The binder covered a surface where a helix of the target lay alongside its β-strands, presenting a mostly hydrophobic patch bordered by lysines. The target was a bacterial DUF1330 domain-containing protein, possibly one domain of it, and the binder was a 112-residue nanobody (VHH). All structures and outcomes here were computed, and none came from an experiment.

Target sequence: MTALIVIELTVKNGDKLKEYSAQTPAILKKFNGELLIKGKTSQLHDSANLSPAYDTMVVFQFPSKEDASAWYNSPEYQELLGLRDEAMSSTFKLLA

Starting nanobody: EVQLVESGGGLVQAGGSLRLSCVASGIDLSLFQTAWYRQPPGNERDWVATIFKEVTEYADSVKGRFTVSRDNAKNTLYLQMNSLEPEDTATYYCWDDWYEIWGQGTLVTVSS

Predicted structure:
Amino acid sequence: MTALIVIELTVKNGDKLKEYSAQTPAILKKFNGELLIKGKTSQLHDSANLSPAYDTMVVFQFPSKEDASAWYNSPEYQELLGLRDEAMSSTFKLLA
Amino acid sequence: EVQLVESGGGLVQAGGSLRLSCVASGIDLSLFQTAWYRQPPGNERDWVATIFKEVTEYADSVKGRFTVSRDNAKNTLYLQMNSLEPEDTATYYCWDDWYEIWGQGTLVTVSS
């Protein structure tokens, strides 16, 4: 079953984001992931005013939930978490 | 290192054709949205055409005259420009949306 990783983010540091983004495509490809969509978001509704003001969404598609989990938990990706968190404020959700 | 290098620009008479190339290194162009933009002299960059996966889109001013395509084996993006007009004169840039990078550009001059 195809699985998606849904990411919402706002950039904190553009230079750190470029450094992070240069490394992620090779890791994504290793786990058979691919970009499904990237775009800017506009808020249509937030009932409880709970969301951080994220302005960007990225969705990766994987052939399976297992591939998506293996990608996220891989040593290669996990080594990037420090850089990621300097670069952006974000949430990652698995939709399977 | 991710790089985009455009080529194929030059001087051409109105009604003529050119094919631009953008060779990518350090990135697989098939993974992300890539595009052609152009910057006429003294103006801002304007969107021309986009390709993502199998889907192409074009600015109204170039529909029917320009075709964007990609050769995955050569990791190269193309812009075929036919029926060129003087208003097509610009520096043409390749853009990758994921890395948010530009090539250095290739100049197209269309004379009447």

Numbering runs sequentially along each chain, not by an antibody scheme. The target's helical side comprised Leu17, Lys18, Ser21, Ala22, Thr24 and Pro25, and its strands contributed Leu35, Leu36, Ile37, Lys38, Val58 and Phe60. In the starting model, nanobody Trp98 in CDR3 reached across both, with Tyr99 against the helix. Phe32 in CDR1 spanned target Pro25 and Leu35, while Phe52 and Lys53 in CDR2 lay along a strand.

Each design made swaps in the nanobody's parent sequence, meaning the best one so far, and was compared with it.

## Design 1: positions 28 and 100

Swapping Asp28 to Glu and Glu100 to Tyr was predicted to stabilize the complex. Two salt bridges disappeared, from CDR1 position 28 to target Lys29 and from CDR3 position 100 to target Lys38. Glu28 found no steady partner, but Tyr100 hydrogen-bonded to Lys38 and rested against target Leu17, and nanobody Trp98 gained a hydrogen bond to target Thr24.

Tyrosine may have suited this spot because it can serve polar and hydrophobic neighbors at once, although neither swap was tested alone. Both entered the parent sequence.

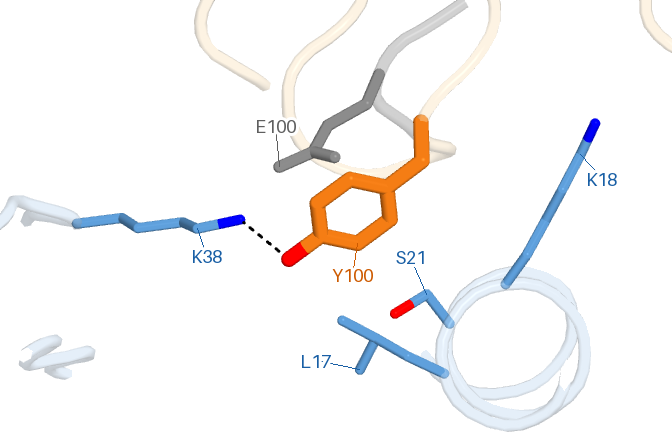
Glu100 to Tyr, with the old side chain in gray, the new one in orange, and target Leu17, Lys18, Ser21 and Lys38 in blue. Dashes in these pictures mark polar contacts in a single prediction; the text goes by what most predictions agree on, which may be fewer bonds.

## Design 2: positions 31 and 101

Leu31 to Phe with Ile101 to Ser was expected to reduce affinity sharply. In CDR1, Leu31 had only grazed target Leu35, whereas the phenylalanine lay against target Pro25 and Leu28. Position 101 in CDR3 brushed target Lys18 with either side chain. Nanobody Tyr99 gained contact with target Ser21, but Trp98 lost its packing against Pro25, so the new ring may have displaced a more useful interaction. Neither swap was kept.

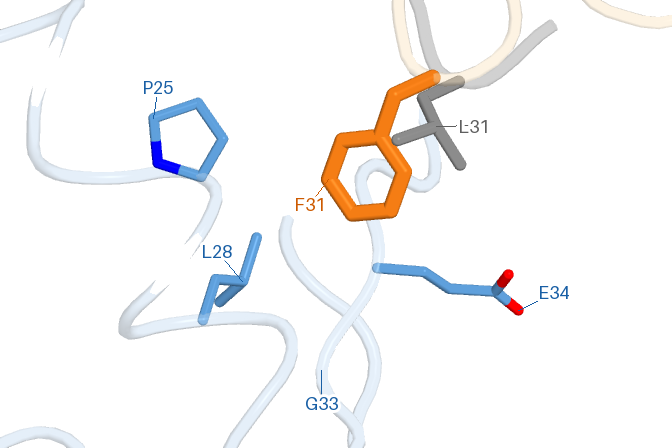
Leu31 to Phe, near target Pro25, Leu28, Gly33 and Glu34.

## Design 3: positions 31, 32 and 33

Three CDR1 swaps, Leu31 to Phe, Phe32 to Trp and Gln33 to Glu, were computed to be highly unfavorable. Phe31 covered target Pro25, Leu28 and Leu35, while position 32 left Pro25 and lay on Leu35, Ile37 and Lys38. Position 33 still had no lasting contact.

Nanobody Phe52 came away from target Leu35 and Leu36, and Trp98 lost its hydrogen bond to Thr24. Two enlarged neighbors probably crowded the patch at the other loops' expense. The parent sequence stood.

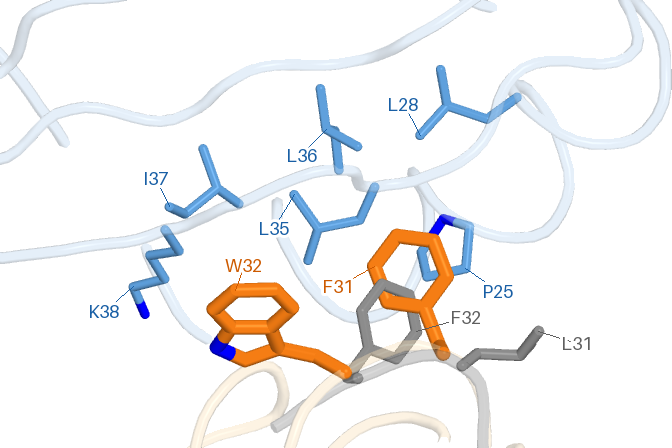
Phe32 to Trp and Leu31 to Phe, with target Pro25, Leu28 and Leu35 through Lys38.

## Design 4: positions 31 and 55

The pairing of Leu31 to Pro and Val55 to Arg was predicted to be advantageous. Proline skimmed target Leu35 just as leucine had, and Arg55 in CDR2 came marginally within reach of target Leu36, where valine had made no steady contact. Such faint contacts did not explain the gain, though proline may have helped by stiffening CDR1. Both swaps were carried forward.

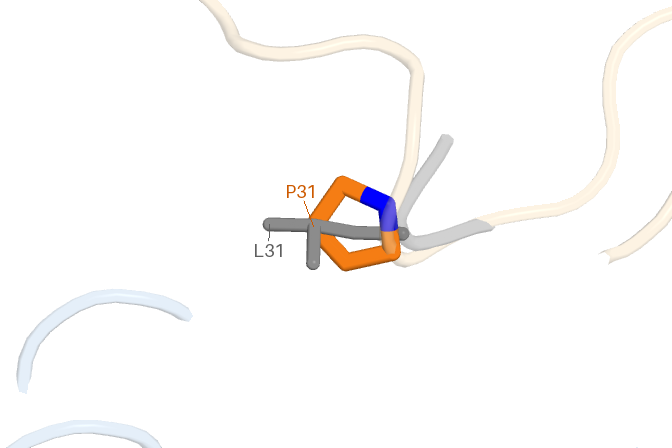
Leu31 to Pro, with no target residue near enough to be drawn.

## Design 5: positions 32, 34 and 54

Phe32 to Trp, Thr34 to Met and Glu54 to Asp were together predicted to be very damaging. Phe32 had bridged target Pro25 and Leu35, while Thr34 in CDR1 and Glu54 in CDR2 had no regular partners on the target. The variant could not be placed reliably, so its contacts offered no explanation and no single swap could be blamed. It was set aside.

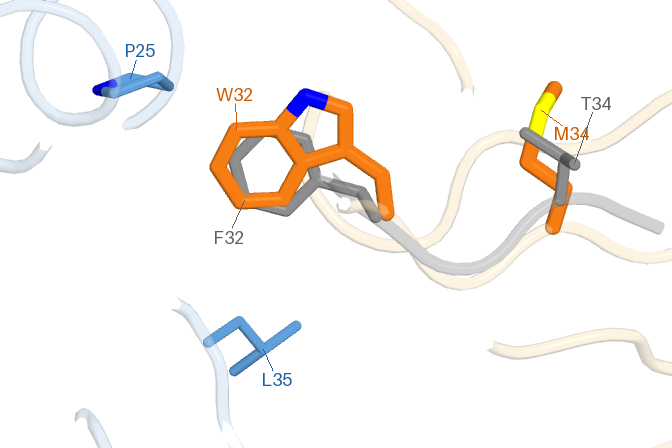
Phe32 to Trp and Thr34 to Met, with target Pro25 and Leu35.

## Design 6: positions 31, 53 and 55

Changing Pro31 to Thr, Lys53 to Arg and Arg55 to Val was predicted to destabilize the complex greatly. Lys53 had formed a salt bridge with target Glu34 and a hydrogen bond to the backbone of Leu35, while the other two positions had touched the target only lightly.

No dependable binding arrangement emerged. Arginine kept the charge at 53, but its broader tip may have fitted poorly, and the design also removed both residues adopted in design 4. The parent sequence was unchanged.

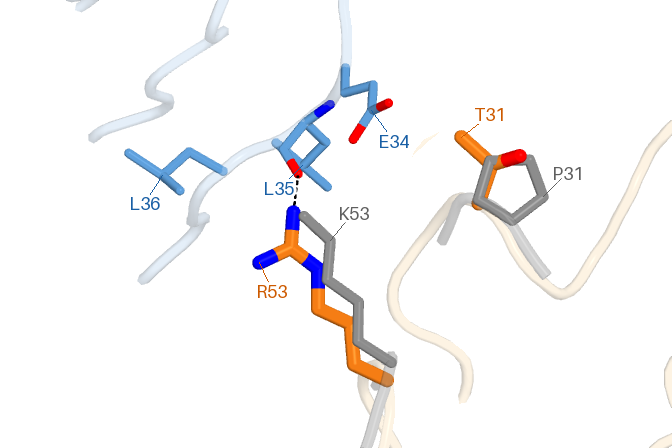
Lys53 to Arg and Pro31 to Thr, with target Glu34, Leu35 and Leu36.

## Design 7: positions 28 and 52

With Glu28 to Asp and Phe52 to Ala, affinity was expected to be much reduced. Glu28 had scarcely reached target Lys29, but the Phe52 ring had covered target Leu35 and Leu36. The variant's position on the target was uncertain. Losing the ring was the likelier cause, since a methyl group cannot bury the same hydrophobic surface. Both swaps were dropped.

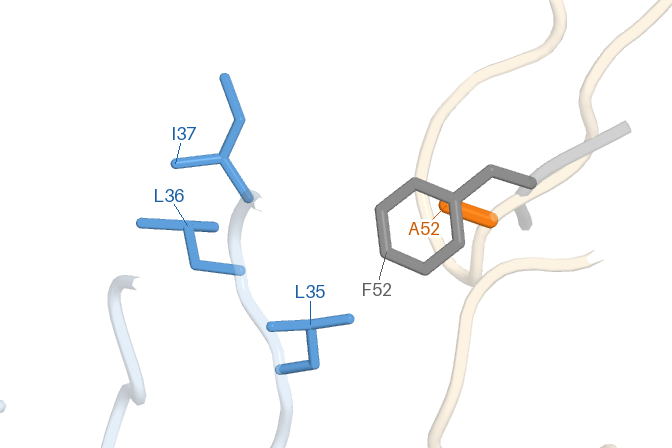
Phe52 to Ala, beside target Leu35, Leu36 and Ile37.

## Design 8: positions 32 and 52

Phe32 to Trp combined with Phe52 to Leu was computed to be unfavorable. Trp32 retained target Pro25 and Leu35 and added Leu28, while Leu52 kept Leu35 but traded Leu36 for Ile37. Nanobody Arg55 gained a hydrogen bond to the Leu36 backbone, and Trp98 lost its packing against target Lys38. The additions apparently did not make up for the smaller side chain at 52 or the disturbance of Trp98, and the parent sequence was retained.

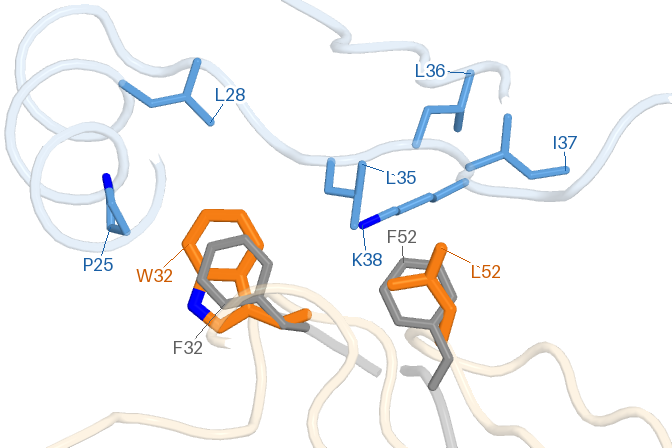
Phe52 to Leu and Phe32 to Trp, with target Pro25, Leu28 and Leu35 through Lys38.

## Design 9: positions 32 and 97

The swaps Phe32 to Tyr and Asp97 to Asn were predicted to be severely harmful. Asp97 in CDR3 had held target Lys38 through a salt bridge and a backbone hydrogen bond. The new contacts could not be modelled with confidence, but a neutral asparagine cannot form that bridge, and tyrosine would bring a hydroxyl toward the nonpolar target Pro25 and Leu35. Either could have been costly, and neither was adopted.

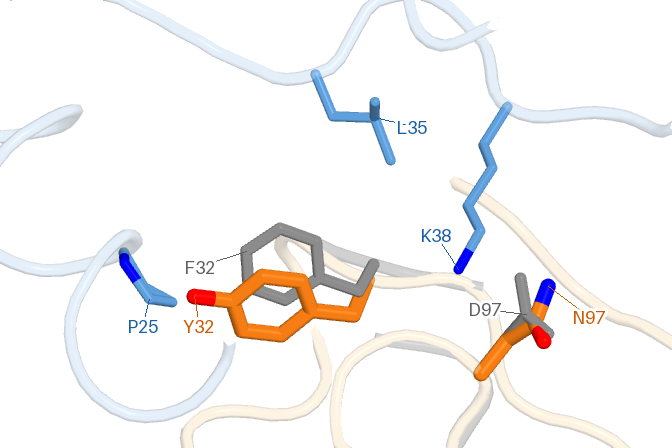
Asp97 to Asn and Phe32 to Tyr, laid onto the earlier design's pose, with target Pro25, Leu35 and Lys38.

## Design 10: positions 53 and 101

Lys53 to Val and Ile101 to Asp were expected to reduce affinity substantially. Ile101 had no steady contact in the parent sequence, whereas the Lys53 side chain had engaged target Glu34 and the Leu35 backbone. Valine can supply neither interaction, which was a plausible cause. However, the variant had no trustworthy placement, and the new charge at 101 could also have mattered. The design was discarded.

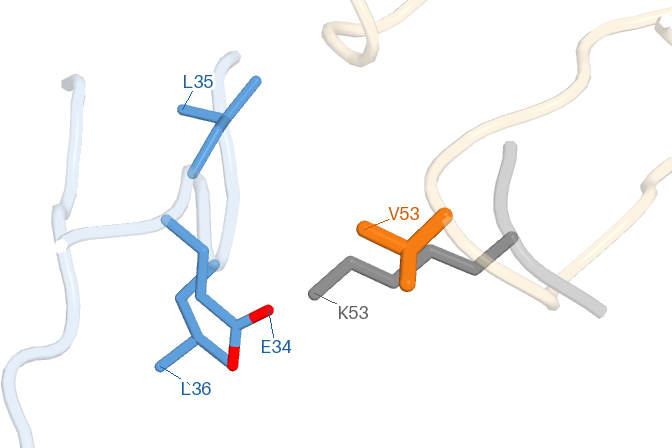
Lys53 to Val, near target Glu34, Leu35 and Leu36.

## Design 11: positions 55, 99 and 100

Together, Arg55 to Gln, Tyr99 to Phe and Tyr100 to Met were predicted to destabilize the complex severely. Arg55 had only brushed the strand, but the tyrosines had covered the target helix, Tyr99 at Ala22 and Pro25, and Tyr100 at Leu17, Lys18 and Ser21. No convincing complex was obtained. Methionine lacks both the flat ring of Tyr100 and a hydroxyl to offer target Lys38, making it a reasonable suspect. None of the swaps was kept.

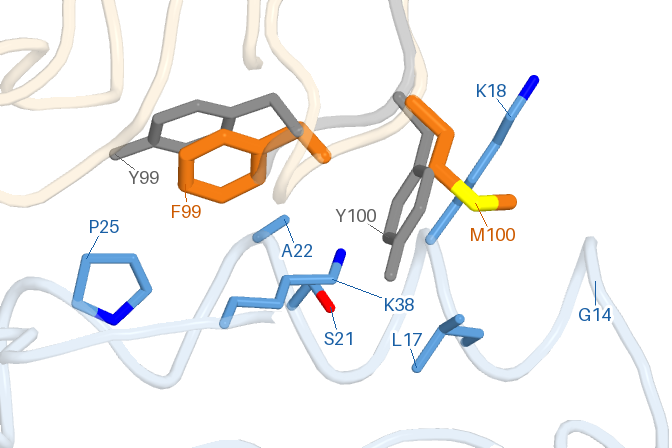
Tyr99 to Phe and Tyr100 to Met, with target Leu17, Lys18, Ser21, Ala22, Pro25 and Lys38.

## Design 12: positions 52 and 55

In CDR2, Phe52 to Tyr and Arg55 to Lys were computed to be strongly unfavorable. Where phenylalanine had sat firmly on target Leu35 and Leu36, tyrosine merely skimmed those residues and Ile37. Position 55 lost its slight touch on Leu36, although nanobody Tyr99 gained contact with target Ser21. The loosened packing suggested that a hydroxyl was poorly accommodated on this hydrophobic stretch. The parent sequence stayed in place.

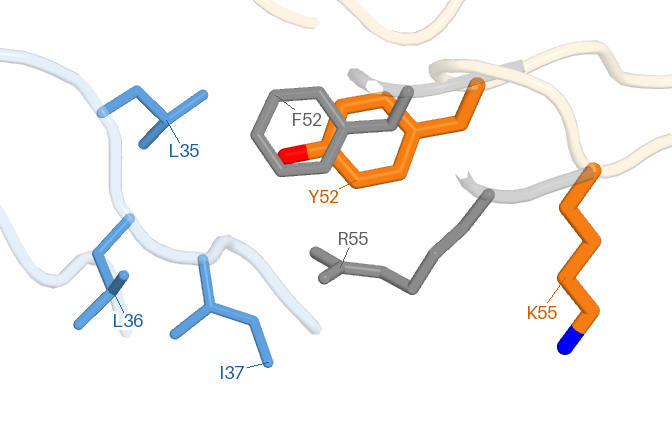
Phe52 to Tyr and Arg55 to Lys, beside target Leu35, Leu36 and Ile37.

## Design 13: positions 32, 33 and 57

Phe32 to Trp, Gln33 to Asn and Glu57 to Ser were expected to enhance affinity. Trp32 occupied the same site as phenylalanine, across target Pro25 and Leu35. Asn33 made a hydrogen bond to the backbone of target Lys38 that glutamine had not, and nanobody Phe52 extended its packing to target Ile37. Position 57 in CDR2 had no steady contact before or after.

Tryptophan had also appeared in designs 3, 5 and 8, so its value probably depended on the accompanying swaps. Here the larger ring fitted without costing the other loops their packing. All three swaps joined the parent sequence.

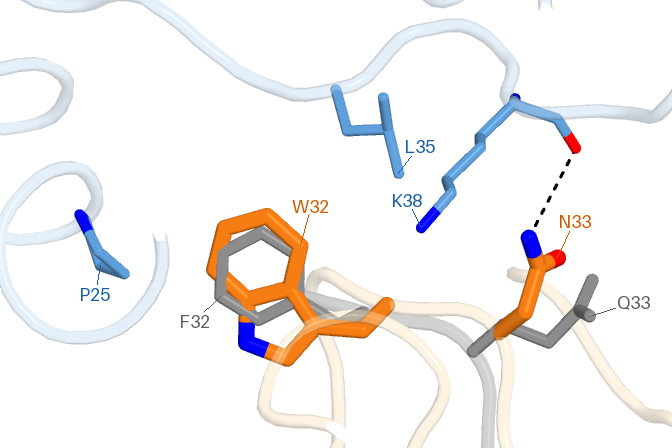
Phe32 to Trp and Gln33 to Asn, with target Pro25, Leu35 and Lys38.

## Design 14: positions 33 and 99

Asn33 to Tyr with Tyr99 to Phe was predicted to be tolerated, with essentially no net change. Tyr33 preserved the hydrogen bond to the target Lys38 backbone and added packing against Leu35, Ile37 and Lys38. Perhaps offsetting this, nanobody Phe52 lost target Ile37 and Tyr100 lost target Lys18. Phe99 covered target Ala22 and Pro25 as tyrosine had, suggesting that the ring mattered more there than the hydroxyl. The parent sequence was not replaced.

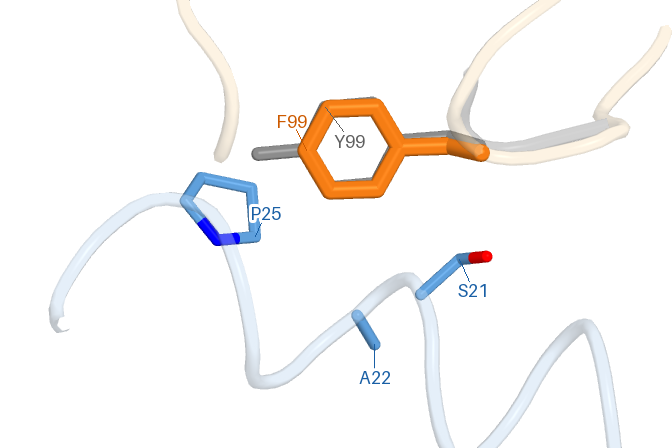
Tyr99 to Phe, beside target Ser21, Ala22 and Pro25.

## Design 15: positions 33, 97 and 99

The combination of Asn33 to Lys, Asp97 to Trp and Tyr99 to Phe was predicted to be highly damaging. Asn33 and Asp97 had both bonded to target Lys38, and the variant found no reliable docking position. Since Phe99 had kept its helix contacts in design 14, the other swaps were the likelier causes: one put a positive charge near Lys38, and the other replaced its acidic partner with a bulky ring. None was retained.

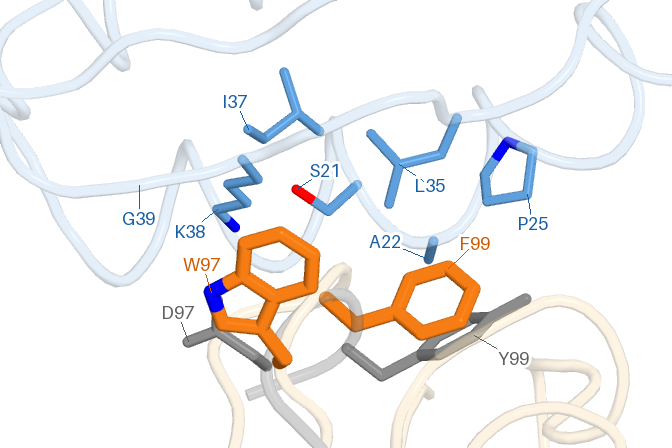
Tyr99 to Phe and Asp97 to Trp, with target Ser21, Ala22, Pro25, Leu35, Ile37 and Lys38.

## Design 16: positions 32 and 57

Reverting Trp32 to Phe and Ser57 to Glu was predicted to be very harmful. Phenylalanine kept target Leu35 but no longer reached Pro25, and position 57 again made no steady contact. Asn33 remained, so it did not by itself account for the gain in design 13. The broader tryptophan ring may have been needed to span helix and strand in this loop, though an effect of the charge at 57 could not be excluded. The parent sequence stood.

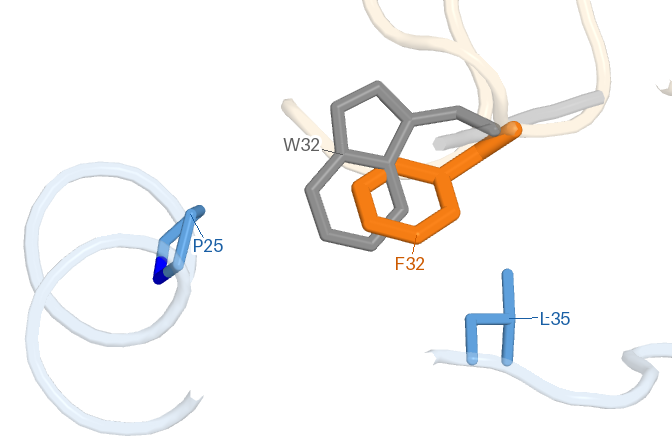
Trp32 to Phe, with target Pro25 and Leu35.

## The resulting nanobody

Design 13 was the best overall and was computed to be far more favorable than the start, with a confidently modelled interface. It carried Asp28 to Glu, Leu31 to Pro, Phe32 to Trp, Gln33 to Asn, Val55 to Arg, Glu57 to Ser and Glu100 to Tyr.

Final sequence: EVQLVESGGGLVQAGGSLRLSCVASGIELSPWNTAWYRQPPGNERDWVATIFKERTSYADSVKGRFTVSRDNAKNTLYLQMNSLEPEDTATYYCWDDWYYIWGQGTLVTVSS

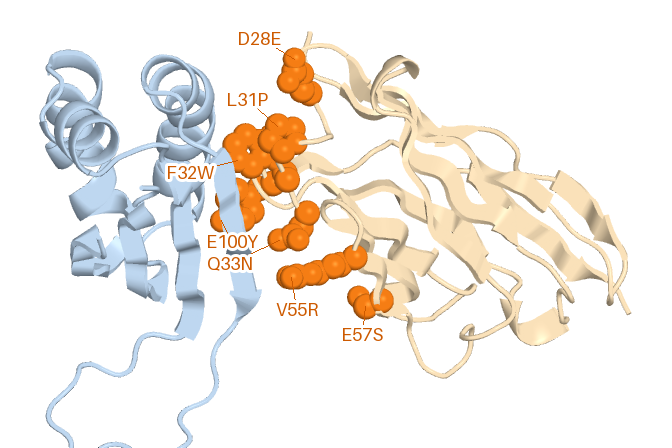
The whole final complex, with the target in pale blue, the nanobody in pale orange and side chains that differ from the start as orange spheres.

## What the predictions favored

The predictions favored aromatic side chains across the target's helix and strands. Nanobody Trp98, never swapped, lay at the center against target Ser21, Pro25, Leu35, Lys38, Val58 and Phe60, and hydrogen-bonded to Thr24 and the Ser21 backbone. Around it, the preferred nanobody had tryptophan at 32 spanning target Pro25 and Leu35, phenylalanine at 52 over Leu35 through Ile37, an aromatic ring at 99 on Ala22 and Pro25, and tyrosine at 100 linking the helix to Lys38.

The favored polar anchors were aspartate at 97 for the charge of target Lys38, a hydrogen-bonding residue at 33 for its backbone, and lysine at 53 for the backbone of Leu35. Because swaps always came in groups, the cautions are inferences. The predictions went against designs with phenylalanine at 31, a smaller or hydroxyl-bearing side chain at 52, or replacements of Lys53, Asp97, Tyr100 or Ile101. They also disfavored new contacts gained at the cost of packing by Trp98 or Phe52.